# Shaping a helical minibinder for a Jiella nucleotidyl transferase domain

A histidine on a helix stands out at this site, flanked by two glutamates and lying a turn away from a phenylalanine. It belongs to the target, a polymerase nucleotidyl transferase domain-containing protein from Jiella endophytica. All structures and binding outcomes here come from computation, not experiment.

Target sequence: MSETRRDPGPMGRSRRNAPIHGLSGLQETPIFCGERERRAMSVVTISERKMREASRRSAAAARVAARLRDYARREGGRFVLFGSAARGTMDHKSDLDVLVDFPIAREHEAFAYLEEACRLEGLDLDALTFRTMSTDFLERNARDLQVLA

Starting binder, 71 residues: DEIEELYEMAMDVLDEIEKFGLDEYTRNARKSVEEIYEMAMNGINANKIRKALKMYLILLLKKLIKLIRRQ

Predicted structure:
């Protein structure tokens, strides 16, 4: 969807509802400052929402990681974080990236546990099985792995 | 029946993934699917095998979708 015509300008696409004060410089200054402050506040609000979501995802990831570590200790296996969660750089769009490394007969149960833990936290999940990863993939990511066991 | 159908679907998806040149990935995945299928032939819990094959089919479909989107 695209828009044009008044740059906000024409007078307004969306009409600016701010009063018009073309009198003294003091009046113009406050009004103009208000308009700039509203735009600035809008930008800060957008940035604040993104930072809140990034923080929420990071905290959720930490809680999930704790649950995954407990599960791995009980059931005998491991989960391995990689990507932004392992680096500590999750943003507002980040998935939790997890390699599942369990004996083949119990692998699907580990996946189900991981999926439920993420669902409960509203955390997007990108889960892979260790069994299928290439040697190249593992070597490229070796420094950014966080083992949960 | 259902186990055999899931096995065949997983192998069909792997044939499609292999067209993208991921030889090590597809070898490793075929080995895992075969191992699960052999567990069924040895009389191991059919419900557990069915769930494991469904999980692999889903993982493989996700992989294939990502590969197609990168084209």
């Amino acid at each position: 969807m695209s828009e044009t015509r008044r740059d906000p300008g024409p007078m307004g696409r969306s009409r600016r509802n701010a009063p018009i004060h073309g009198l003294s410089g003091l009046q113009e200054t406050p009004i103009f400052c208000g308009e700039r402050e509203r735009r600035a506040m809008s930008v800060v609000t957008i940035s604040e929402r993104k930072m809140r979501e990034a923080s929420r995802r990071s905290a959720a990831a930490a809680r999930v990681a704790a649950r995954l570590r407990d599960y791995a200790r009980r059931e005998g296996g491991r989960f391995v974080l990689f990507g932004s969660a392992a680096r500590g750089t999750m943003d507002h769009k980040s998935d939790l990236d997890v390699l599942v490394d369990f004996p083949i007969a119990r692998e699907h149960e580990a996946f189900a546990y991981l999926e439920e833990a993420c669902r409960l936290e509203g955390l997007d999940l990108d889960a892979l099985t260790f069994r299928t990863m290439s040697t190249d993939f593992l070597e490229r990511n070796a420094r950014d792995l966080q083992v949960l066991a | 029946d259902e186990i055999e159908e899931l096995y065949e679907m997983a192998m069909d998806v792997l044939d499609e993934i292999e067209k993208f040149g991921l030889d090590e990935y597809t070898r490793n995945a075929r080995k895992s699917v075969e191992e699960i299928y052999e567990m069924a032939m040895n009389g191991i819990n059919a419900n557990k095998i069915r769930k494991a094959l469904k999980m692999y089919l889903i993982l493989l479909l996700k992989k294939l979708i990502k590969l197609i989107r990168r084209q």

The binder's second helix meets target I104, A105, T132, S134 and T135. Its third helix lies against the histidine, H108, along with A105, E107 and F111, and reaches the strand residues D126 and T129. Each variant makes one change to the template, meaning the best design so far.

## 1. K66G

With K66G, computed binding goes down sharply. Binder K66, on the third helix, forms a salt bridge with target D126, whereas glycine makes no lasting contact. Losing the charge pair probably matters, and glycine's flexibility may also weaken the helix.

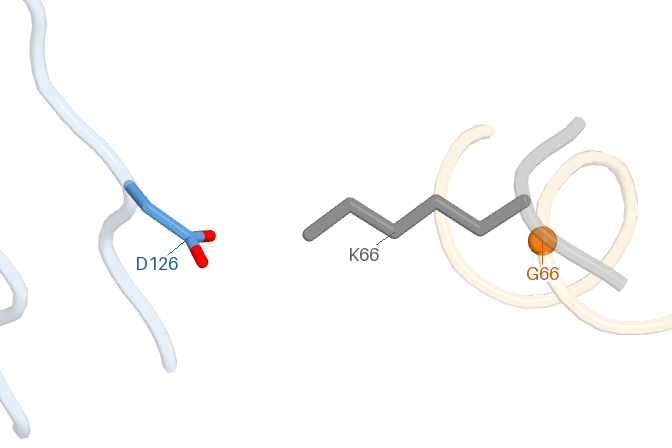
K66G near target D126, with the old side chain in gray, the new one in orange and target residues in blue. These views use one predicted model apiece and draw its polar contacts as dashes; a bond that most other predictions lack is treated as absent in the text.

## 2. N28L

N28L is predicted to be very harmful. Binder N28, on the second helix, rests against target T132, and with leucine there is no reliable placement of the binder. Leucine is similar in size but cannot hydrogen-bond through its side chain, so this spot may need a polar group.

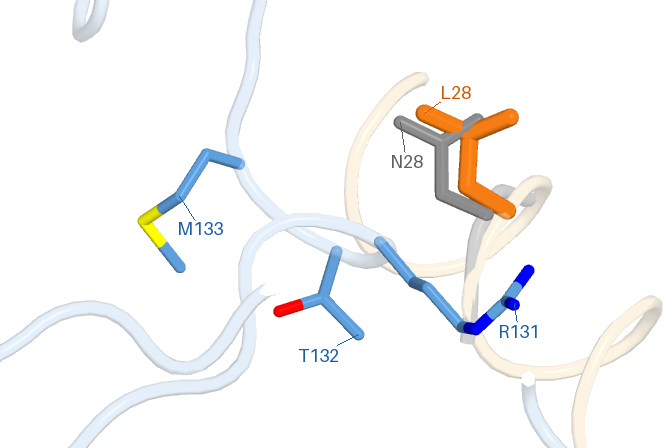
N28L overlaid on the template's pose, with target R131, T132 and M133.

## 3. Y25L

Y25L also sends computed binding far down. Binder Y25, a turn before N28, lies against target T132, while the leucine variant has no dependable bound arrangement. Hydrophobicity alone seems unable to replace tyrosine's broad ring and hydroxyl.

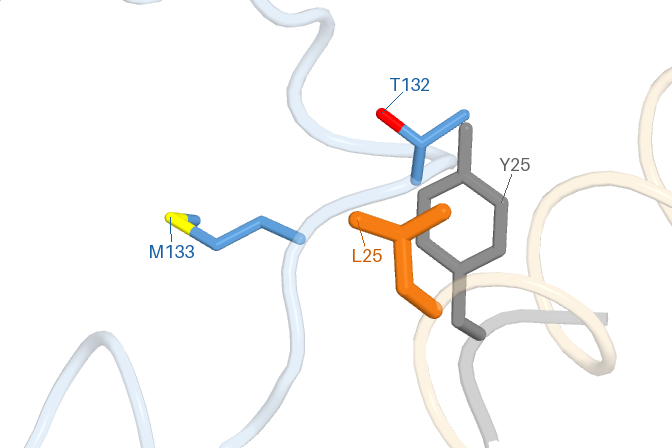
Y25L beside target T132 and M133.

## 4. Y25D

Y25D is predicted to do serious harm. The ring that meets target T132 gives way to a short, charged side chain, and the docking becomes uncertain. Since leucine fares badly too, the missing tyrosine is a likelier explanation than the added charge alone.

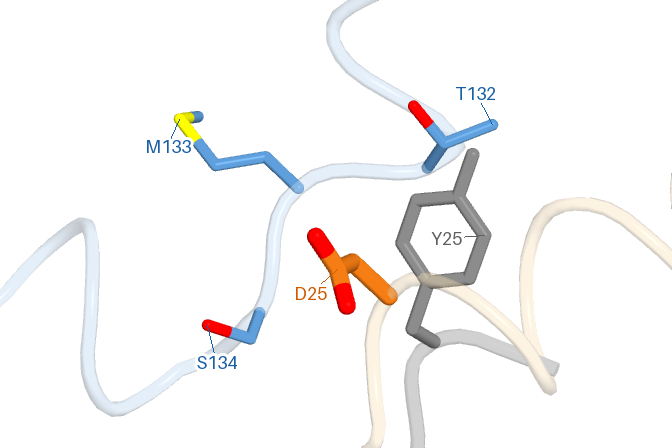
Y25D with target T132, M133 and S134.

## 5. E24R

Computed binding drops steeply with E24R. Binder E24 touches target S134 and hydrogen-bonds to both the backbone and side chain of T135. Arginine is longer, oppositely charged and a donor where glutamate is an acceptor. It presumably cannot take over those bonds, and no convincing pose emerges.

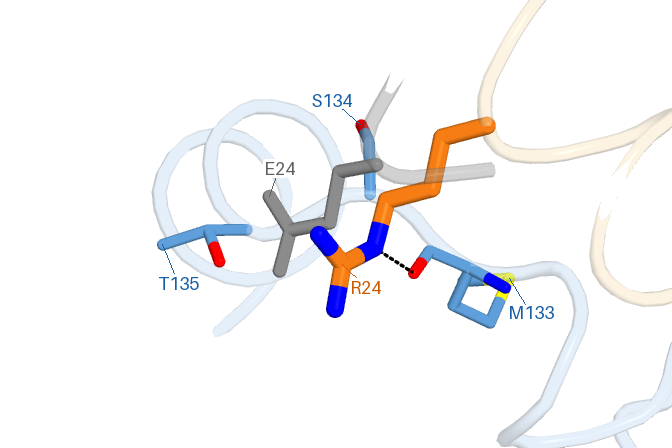
E24R near target M133, S134 and T135.

## 6. L59V

L59V is predicted to be strongly harmful. On the binder's third helix, L59 nestles against target F111 and T129, but the valine variant cannot be placed with confidence. Valine probably falls short of this surface, and its branching near the backbone suits helices less well.

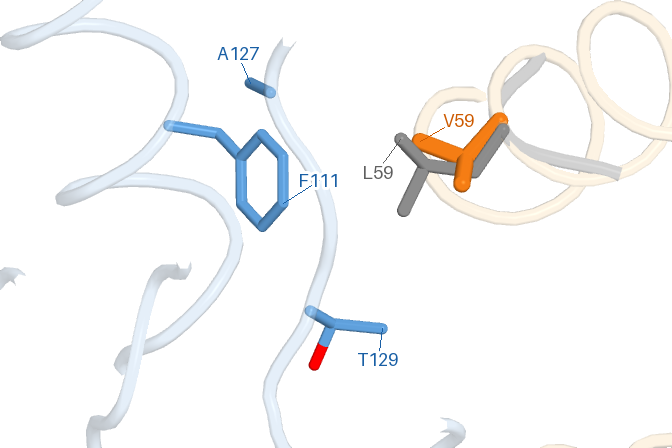
L59V superimposed on the template's pose, with target F111, A127 and T129.

## 7. R50I

R50I is predicted to be helpful, and it becomes the template. Neither arginine nor isoleucine at this third-helix position keeps contact with the target. Elsewhere, binder E24 gains packing against target T135, A29 against T132 and S32 against R131, while A52 eases away from H108. The effect looks indirect, perhaps a subtle resettling of the helices, but the contacts do not reveal its cause.

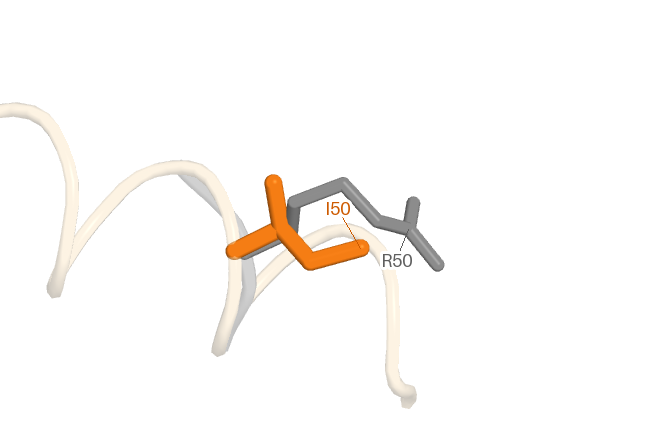
R50I, with no target residue near enough to draw.

## 8. Y25N

On the new template, Y25N lowers computed binding greatly. Binder Y25 now lies against both target T132 and M133, and asparagine leaves the complex without a reliable pose. Hydrophobic, acidic and neutral polar substitutes have all fared badly, suggesting a need for the large aromatic ring that each lacks.

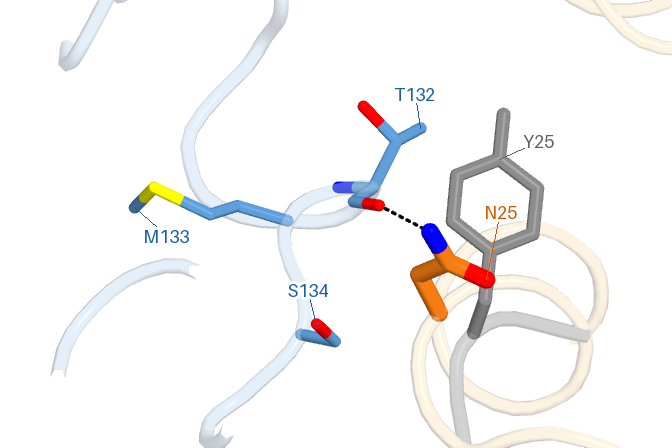
Y25N alongside target T132, M133 and S134.

## 9. A29Q

A29Q is predicted to be very harmful. Glutamine touches target T132, as binder A29 does, but the binder shifts, and E24 loses its hydrogen bonds and packing with target T135. The longer side chain may crowd a close fit. A change can keep its own contact while disrupting others more than a turn away.

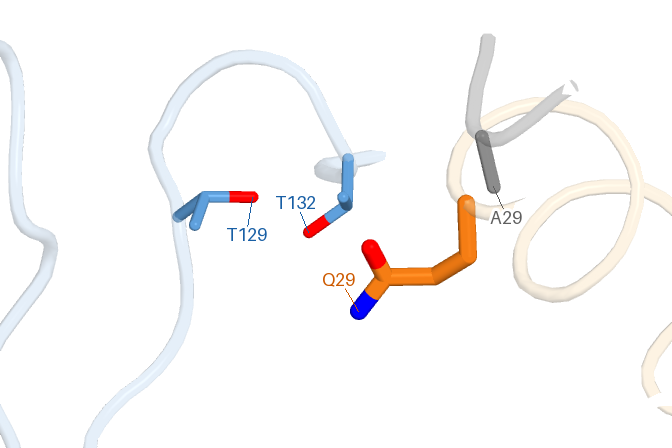
A29Q near target T129 and T132.

## 10. M55E

With M55E, computed binding goes far down. Binder M55, on the third helix, spreads across target E107, H108 and F111, whereas glutamate yields no trustworthy complex. Methionine's flexible, nonpolar chain suits the faces of rings. A carboxylate would be costly to bury there and may be repelled by E107.

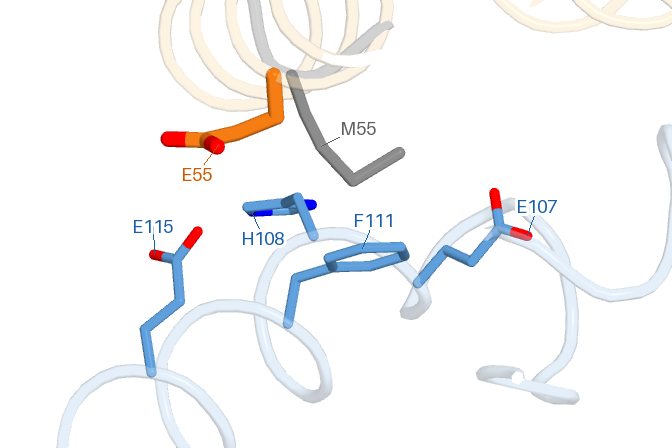
M55E laid onto the template's pose, with target E107, H108, F111 and E115.

## 11. E35P

E35P is predicted to do major harm. Binder E35 leans on target I104, and with proline the binder's position becomes uncertain. Proline removes the long side chain and lacks the backbone NH that a helix normally uses, so lost packing or a distorted second helix could be responsible.

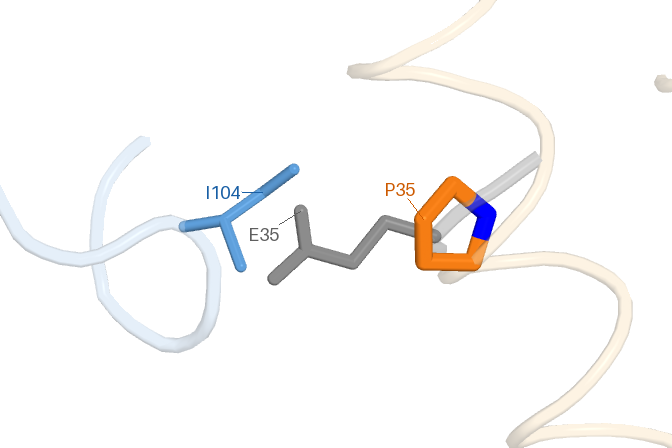
E35P overlaid on the template's pose beside target I104.

## 12. L14I

L14I is predicted to be harmless but no improvement, so the template stays. Position 14, on the binder's first helix, has no persistent target contact with either residue. Binder Y56 picks up target I104, while N28 loses a hydrogen bond to the M133 backbone, A29 leaves T132 and S32 leaves R131. Evidently such contacts can vary with little predicted consequence.

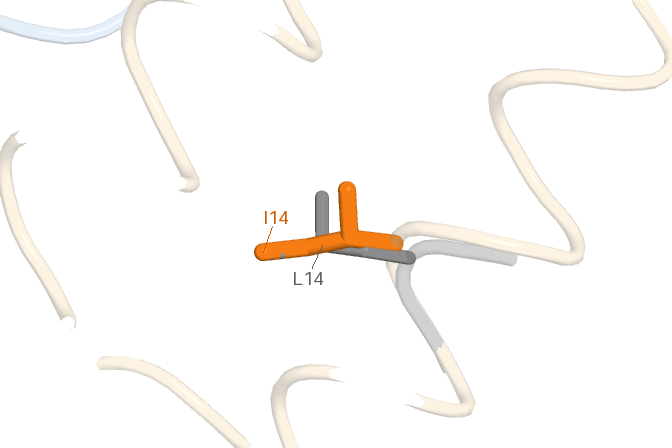
L14I, with no target residue within drawing range.

## 13. E35L

Computed binding falls heavily with E35L. Leucine might seem a natural partner for target I104, yet replacing the binder glutamate that touches it leaves no credible pose. Leucine favors helices, so helix breaking cannot account for both changes at this position. Glutamate's charge or shape may matter, though its contact with I104 does not explain how.

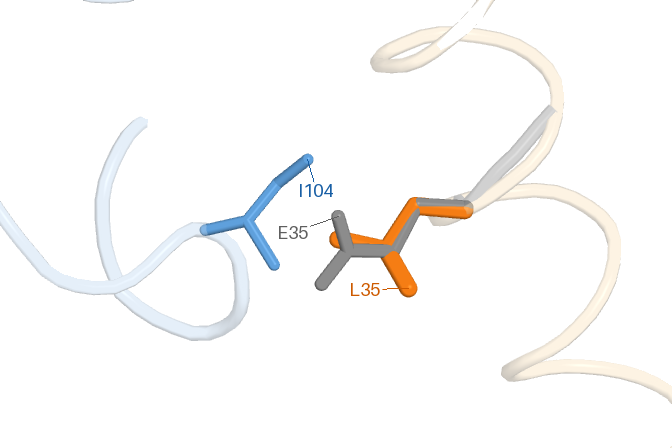
E35L superimposed on the template's pose near target I104.

## 14. A52L

With A52L, computed binding goes up, and the change joins R50I in the template. Binder A52, on the third helix, only grazes target H108, whereas leucine sits against it. The larger nonpolar side chain plausibly fills spare room beside the ring. The predicted gain comes despite lost packing of binder A29 with target T132, K48 with H108 and Y56 with T129.

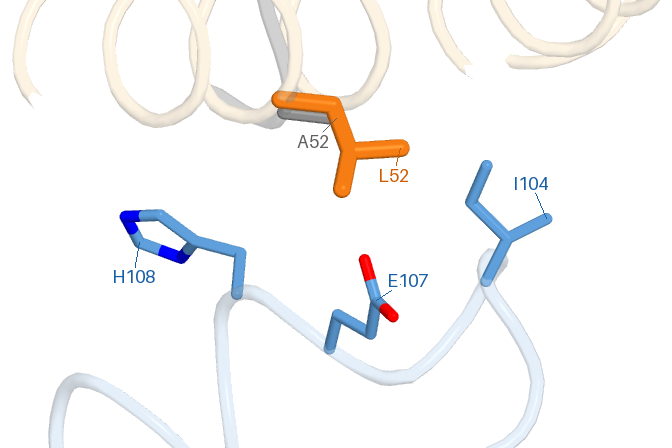
A52L with target I104, E107 and H108.

## 15. K66R

K66R is predicted to be harmless, with no clear gain, and is not carried forward. Arginine preserves the salt bridge that binder K66 makes with target D126. Taken with the glycine variant, this suggests that a long, positive side chain is what counts.

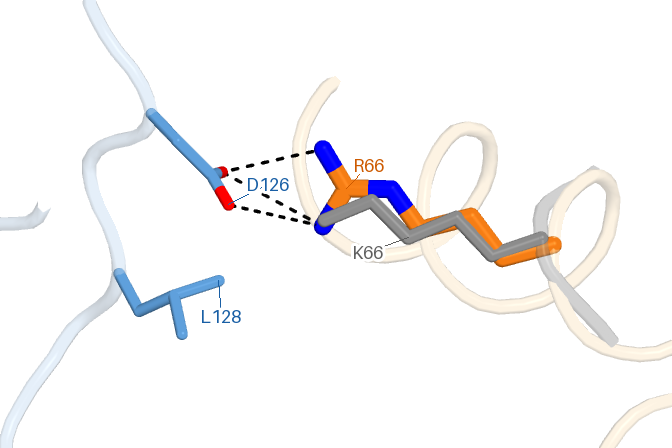
K66R near target D126 and L128.

## 16. S32P

S32P leaves computed binding about level, and the template keeps serine. Binder S32, on the second helix, touches target R131, and proline touches both R131 and I104. Binder A29 regains target T132 and Y56 regains T129, while Y25 loses M133. The added packing may offset proline's usual cost in a helix, though the contacts cannot settle this.

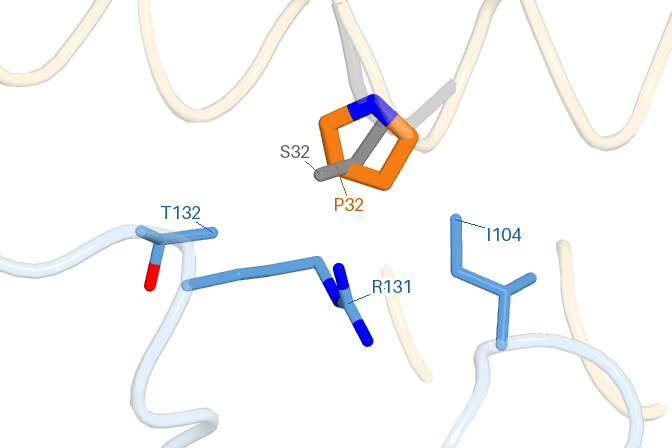
S32P among target I104, R131 and T132.

## The resulting design

The best design overall carries R50I/A52L. It has a confidently modelled interface and is predicted to bind far better than the starting binder.

Final sequence: DEIEELYEMAMDVLDEIEKFGLDEYTRNARKSVEEIYEMAMNGINANKIIKLLKMYLILLLKKLIKLIRRQ

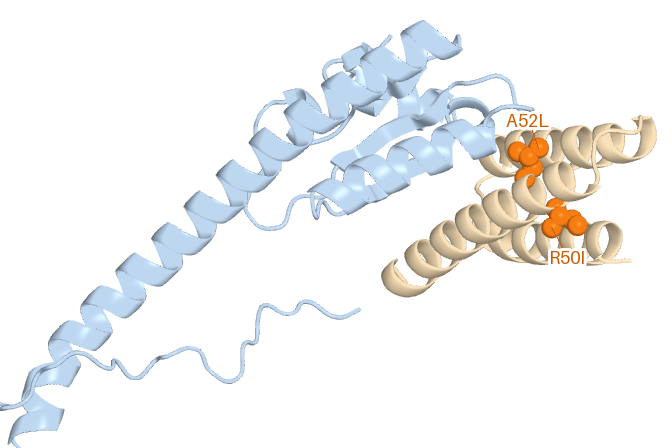
The whole final complex, with the target in pale blue, the binder in pale orange and side chains that differ from the start as orange spheres.

## What this target wants

Along the binder's third helix, the predictions favor nonpolar side chains with enough reach: L52 against target H108, M55 across E107, H108 and F111, and L59 against F111. Position 66 needs a positive partner for target D126, either lysine or arginine. Isoleucine is preferred to arginine at position 50, away from the target.

Along the second helix, they favor E24 accepting hydrogen bonds from target T135, aromatic Y25 against T132 and M133, and polar N28 bonding to the M133 backbone. Position 29 does better small, and position 35 does best as glutamate beside target I104.

Other contacts appear in the final model but are never varied. Binder I36 meets target I104, M39 meets A105 and K51 meets H108. Binder K48 bonds to the A105 backbone and pairs with E109, while Y56 hydrogen-bonds to E107.

The predictions argue against reversing the charge at 24, removing the ring at 25, lengthening 29 to glutamine, making 55 acidic, shortening 59 or placing glycine at 66. They also disfavor proline at 35 and leucine at 28 or 35, so added hydrophobicity suits the space beside target H108 but is no general rule for this surface.